We begin with a helical minibinder of 78 residues, resting its first two helices against the target, mucoricin from Rhizopus delemar. Every structure and binding outcome we discuss is computed, and none has been measured.

The target: MYFEEGRLFFIKSQFNGRVLDVEDGSTEDDANIIVYTQKYEDCLNQLWRYENGYFINAKSAKVLDIRGGEMQPESQIIQYAQKMVEEAANQRWAIDEDGYIFCEARPDLVLDIQGAEDEDCVPVILYERREGEVSANQRWELVPFEG

The starting design: SDENLTVEEALEQLRQFADAVYALIRENKGNMTRGERKAAREQARQRAMELRSQIENGTPEERRAAYDEALAFVESVQ

The site is acidic and made mostly of loops. From binder helix 1, Tyr22 hydrogen-bonds to target Glu74 and Gln114, while helix 2 runs from target Glu119 across to Gln72. Each round edits the parent sequence, our best binder so far, and only improvements are carried forward.

## Round 1: position 48

We change alanine 48 to leucine, where helix 2 rests on target Glu74. Predicted binding is improved, and Leu48 joins the parent sequence. Leucine meets the same glutamate and probably fills the space better, although helix 1 loses contacts with target Tyr127 and Glu128.

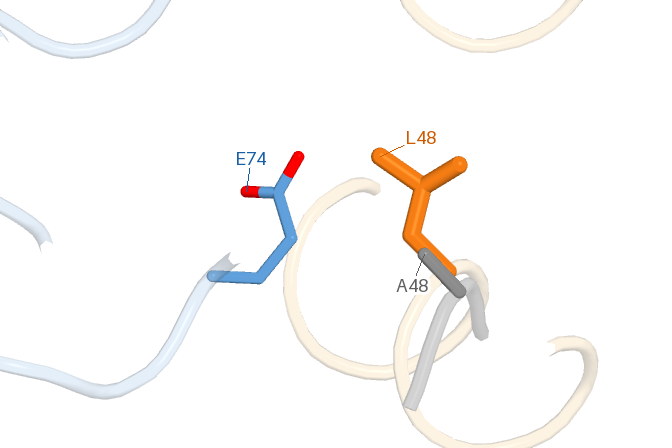
Alanine 48 to leucine beside target Glu74, with the old side chain gray, the new one orange and the target blue. Here and below, any dashes link polar atoms that lie close in one sampled model; the text goes by what most predictions agree on, which may be fewer bonds.

## Round 2: position 26

Next comes arginine 26 to tyrosine. This helix 1 arginine hydrogen-bonds to the target's Gly115 backbone and leans on Glu117. The variant underperforms badly in silico. No reliable pose emerges, so we can only suspect that the backbone bond is an anchor.

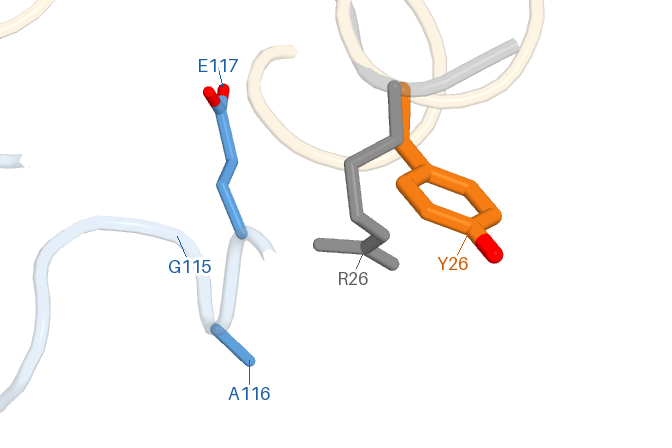
Arginine 26 to tyrosine, with target Gly115, Ala116 and Glu117.

## Round 3: position 37

On helix 2, arginine 37 to isoleucine replaces a salt-bridge partner of target Glu119. Predicted binding is reduced. Isoleucine only grazes that glutamate, presumably lacking the reach and charge this loop favors.

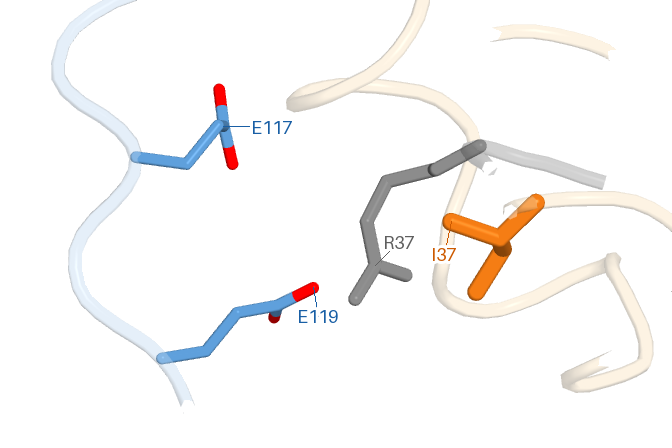
Arginine 37 to isoleucine, with target Glu117 and Glu119.

## Round 4: position 29

A binder loop also forms a salt bridge with target Glu119, and there we try lysine 29 to arginine. Predicted binding is unchanged, so lysine stays. Arginine keeps the bridge and bonds to the backbone of target Asp118, but losses elsewhere may cancel the gain.

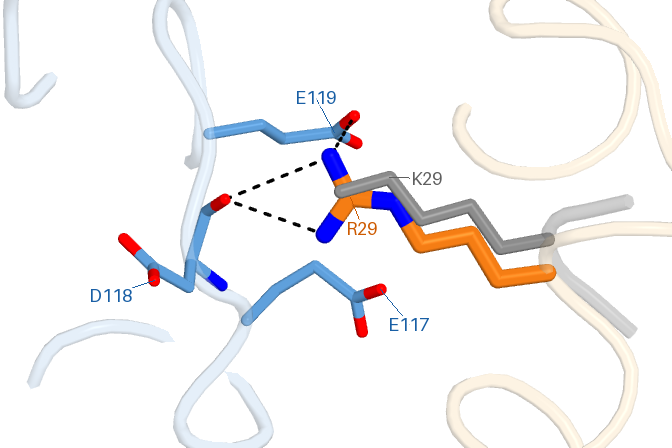
Lysine 29 to arginine, with target Glu117, Asp118 and Glu119.

## Round 5: position 18

Now take alanine 18 to glycine, where helix 1 brushes target Glu74 and Tyr127. This underperforms the parent sequence in silico. Only the faint touch on Tyr127 remains, and glycine's flexibility may destabilize the helix.

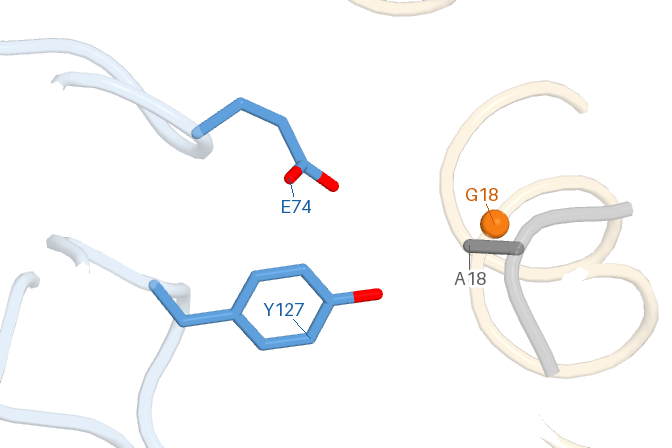
Alanine 18 to glycine, with target Glu74 and Tyr127.

## Round 6: positions 45 and 49

Helix 2 takes two edits, arginine 45 to serine and methionine 49 to asparagine. The arginine lies against target Glu74 and bonds to its backbone, while the methionine covers target Gln72, Glu74 and Ser75. Predicted binding is sharply reduced. Serine still hydrogen-bonds to Glu74, but asparagine hardly reaches the loop. Lost packing is a likely cause, though we cannot separate the edits.

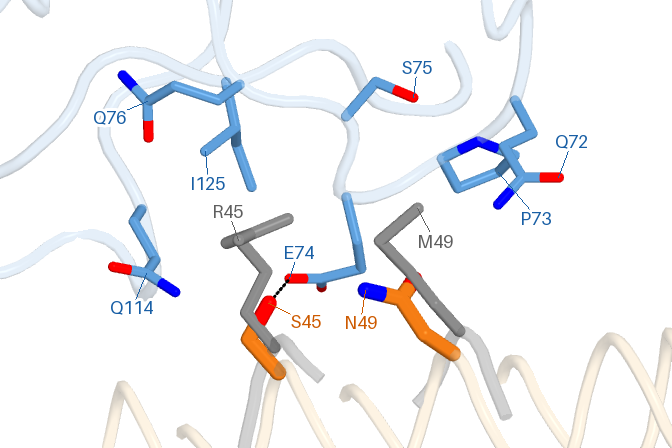
Arginine 45 to serine and methionine 49 to asparagine, with the target loop from Gln72 to Gln76.

## Round 7: position 34

What about arginine 34 to tryptophan? Early in helix 2, this arginine just skims target Glu119 and Asp120. The variant ties in silico, and the parent sequence stands. Tryptophan skims those residues and target Cys121, suggesting a tolerant position at the rim.

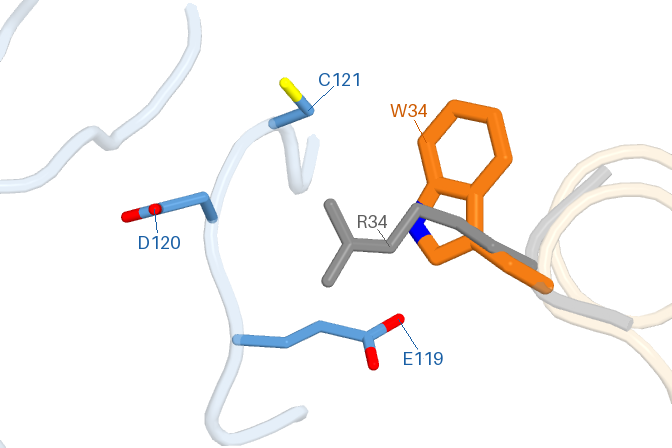
Arginine 34 to tryptophan, with target Glu119, Asp120 and Cys121.

## Round 8: position 41

Midway along helix 2, we change arginine 41 to asparagine. The arginine packs against target Gln114, bonds to it through the binder backbone, and pairs with target Glu119. The result is reduced predicted binding. Asparagine keeps the backbone bond and hydrogen-bonds to target Glu117, which apparently cannot replace the packing and salt bridge.

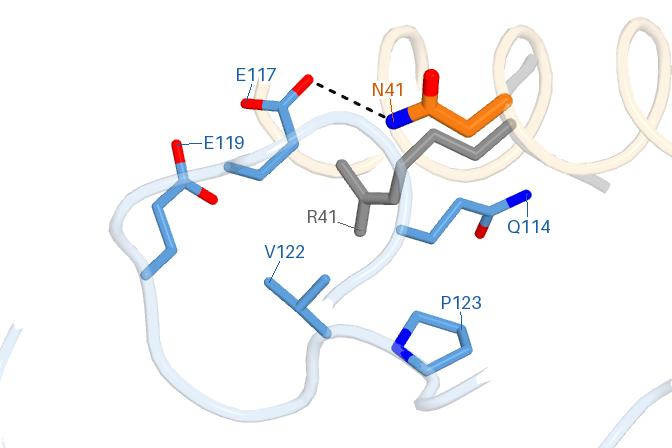
Arginine 41 to asparagine, with target Gln114, Glu117 and Glu119.

## Round 9: position 41

Arginine 41 to histidine replaces that same partner of target Gln114 and Glu119. It underperforms by a wide margin in silico. Histidine preserves both Gln114 contacts and hydrogen-bonds to target Glu117, yet makes no salt bridge. Both replacements point to a need for positive charge, though the contacts don't clearly explain why histidine fares worse.

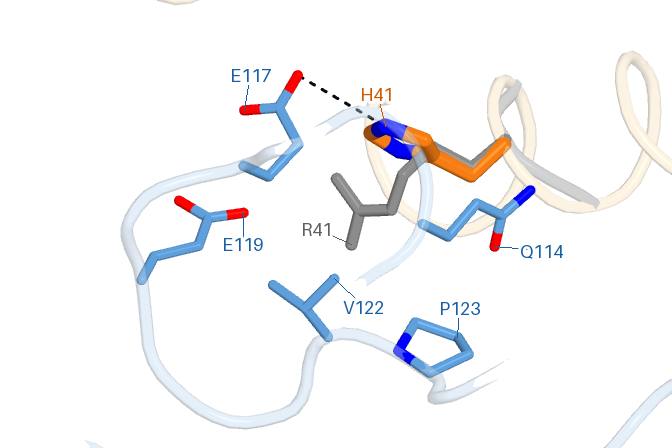
Arginine 41 to histidine, with target Gln114, Glu117 and Glu119.

## Round 10: position 52

Farther along, helix 2 lies against target Gln72 and Pro73, and here we try arginine 52 to tryptophan. Predicted binding is greatly reduced. The binder cannot be placed with confidence; perhaps a rigid ring fits poorly where a flexible chain lay.

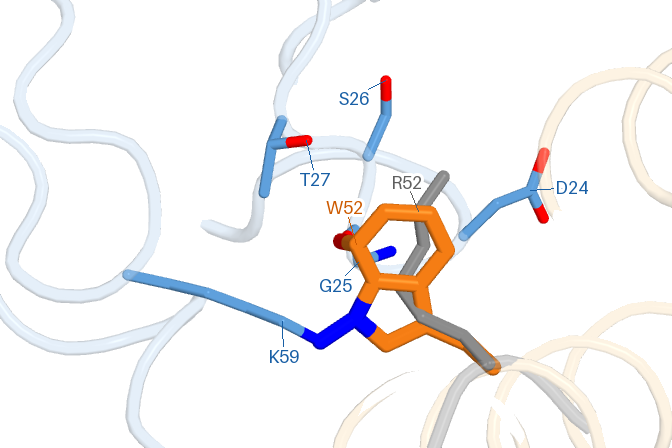
Arginine 52 to tryptophan, with the old binder overlaid on the new pose near target Asp24 to Thr27 and Lys59.

## Round 11: position 38

Consider lysine 38 to arginine, at a salt bridge from helix 2 to target Glu23. It slightly outperforms in silico, so Arg38 enters the parent sequence. The bridge persists, and arginine may offer better geometry, but no change in contacts accounts for the gain.

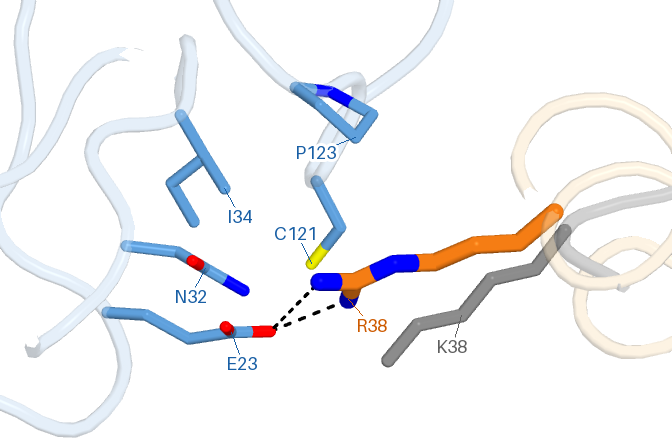
Lysine 38 to arginine, with target Glu23, Cys121 and Pro123.

## Round 12: position 38

Arginine 38 to glutamate reverses the charge facing target Glu23. We see essentially unchanged predicted binding and keep arginine. Glutamate loses the bridge and only brushes target Cys121. New hydrogen bonds from binder Arg34 and Arg45, to the target's Asp120 backbone and Gln76 respectively, may compensate.

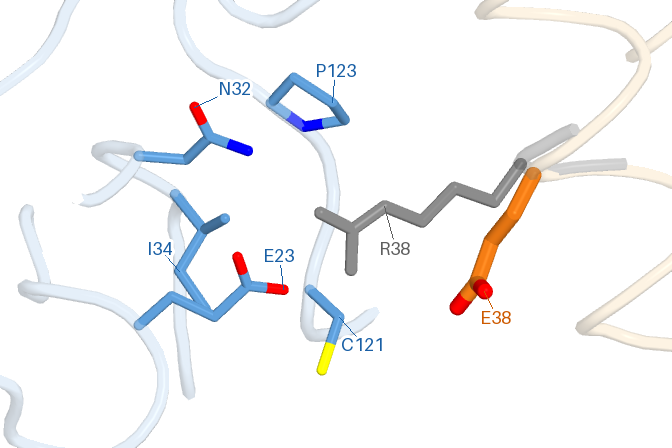
Arginine 38 to glutamate, with target Glu23, Cys121 and Pro123.

## Round 13: position 38

With arginine 38 to tyrosine, an aromatic ring replaces the partner of target Glu23. Predicted binding is strongly reduced. The ring settles on target Pro123, while binder Tyr22 and Arg52 lose packing against target Glu74 and Gln72 respectively. Since glutamate gives up the bridge without penalty, the likelier problem is bulk shifting the binder.

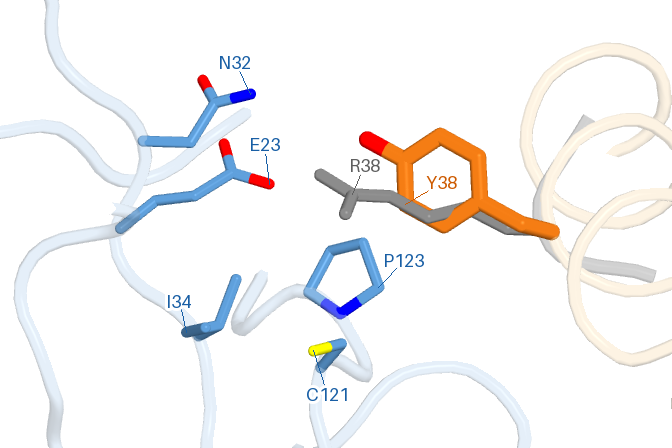
Arginine 38 to tyrosine, with target Glu23, Cys121 and Pro123.

## Round 14: positions 19 and 34

We combine aspartate 19 to tryptophan with arginine 34 to lysine. The aspartate, on helix 1, pairs with target Arg130, and the arginine now rests on target Glu119. Together they underperform severely in silico. Both new residues touch the same partners, but the Arg130 salt bridge is gone. Position 34's earlier tolerance casts suspicion on Trp19, although neither edit is tested alone.

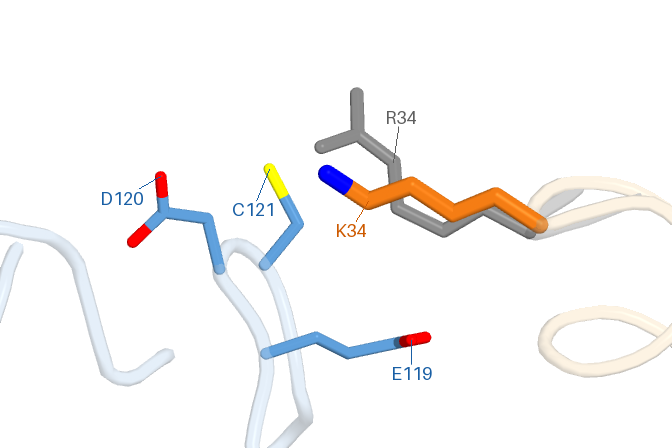
Arginine 34 to lysine, with target Glu119, Asp120 and Cys121.

## Round 15: position 49

Methionine 49 to arginine alters the side chain covering target Gln72, Glu74 and Ser75. A large reduction in predicted binding follows. Arginine gains a salt bridge to target Glu70 and a hydrogen bond to Ser75, so its own contacts don't explain the drop. Methionine's nonpolar packing may matter, as may a bridge lost between binder Arg41 and target Glu117.

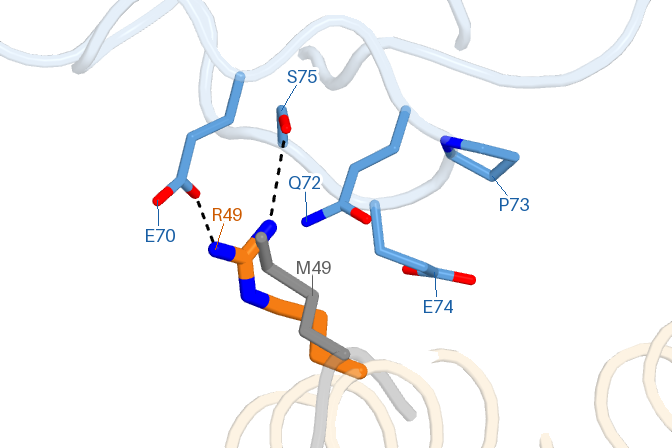
Methionine 49 to arginine, with target Glu70, Gln72, Glu74 and Ser75.

## Round 16: positions 49 and 52

We pair methionine 49 to valine with arginine 52 to serine, where the original residues span the target loop from Gln72 to Ser75. This variant heavily underperforms in silico and has no dependable pose. Shorter side chains plausibly leave the loop uncovered, but we cannot apportion the loss between them.

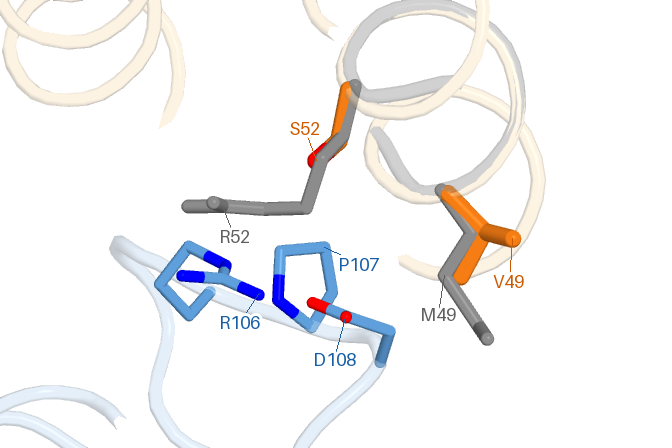
Methionine 49 to valine and arginine 52 to serine, with the old binder overlaid on the new pose near target Arg106, Pro107 and Asp108.

## Round 17: positions 18 and 71

Here the edits are alanine 18 to arginine and leucine 71 to lysine. The alanine scarcely reaches target Glu74 and Tyr127, and the leucine, on helix 3, has no consistent target contact. Predicted binding is improved, and we keep both. Arg18 packs against those two target residues and forms salt bridges with target Glu74 and Asp112, despite the like charge of target Arg130 nearby. Lys71 makes no lasting contact, so Arg18 is the likelier contributor, though nothing isolates it.

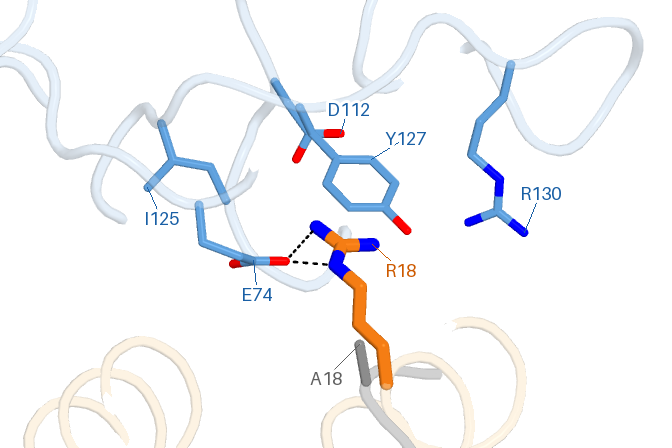
Alanine 18 to arginine, with target Glu74, Asp112, Tyr127 and Arg130.

## What this target wants

Our best design carries Arg18, Arg38, Leu48 and Lys71, and it far outperforms the start in silico, with a confidently predicted interface.

Its sequence: SDENLTVEEALEQLRQFRDAVYALIRENKGNMTRGERRAAREQARQRLMELRSQIENGTPEERRAAYDEAKAFVESVQ

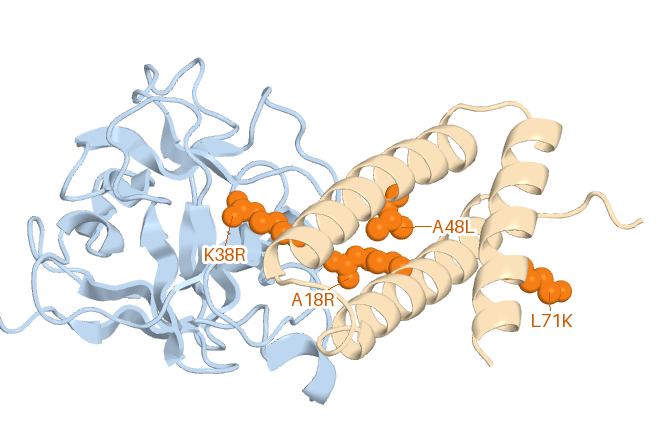
The final complex, with the target pale blue, the binder pale orange and side chains that differ from the start as orange spheres.

The predictions favor long, positive side chains facing the target's acidic loop: binder Arg37 and Arg41 pair with target Glu117 and Glu119, while binder Arg26 holds the backbone of target Gly115. Around target Glu74, they favor nonpolar packing from binder Leu48 and Met49, alongside polar contacts from binder Tyr22, Arg45 and probably Arg18. Binder Arg52 is best kept against target Pro73, and position 19 appears to want an acid opposite target Arg130.

There is some freedom at binder positions 29, 34 and 38. The predictions disfavor glycine at 18, the aromatic replacements tried at 26, 38 and 52, loss of charge at 37 or 41, and shortening position 49 together with 45 or 52. And as arginine at 49 reminds us, even on an acidic target, a new salt bridge need not improve predicted binding.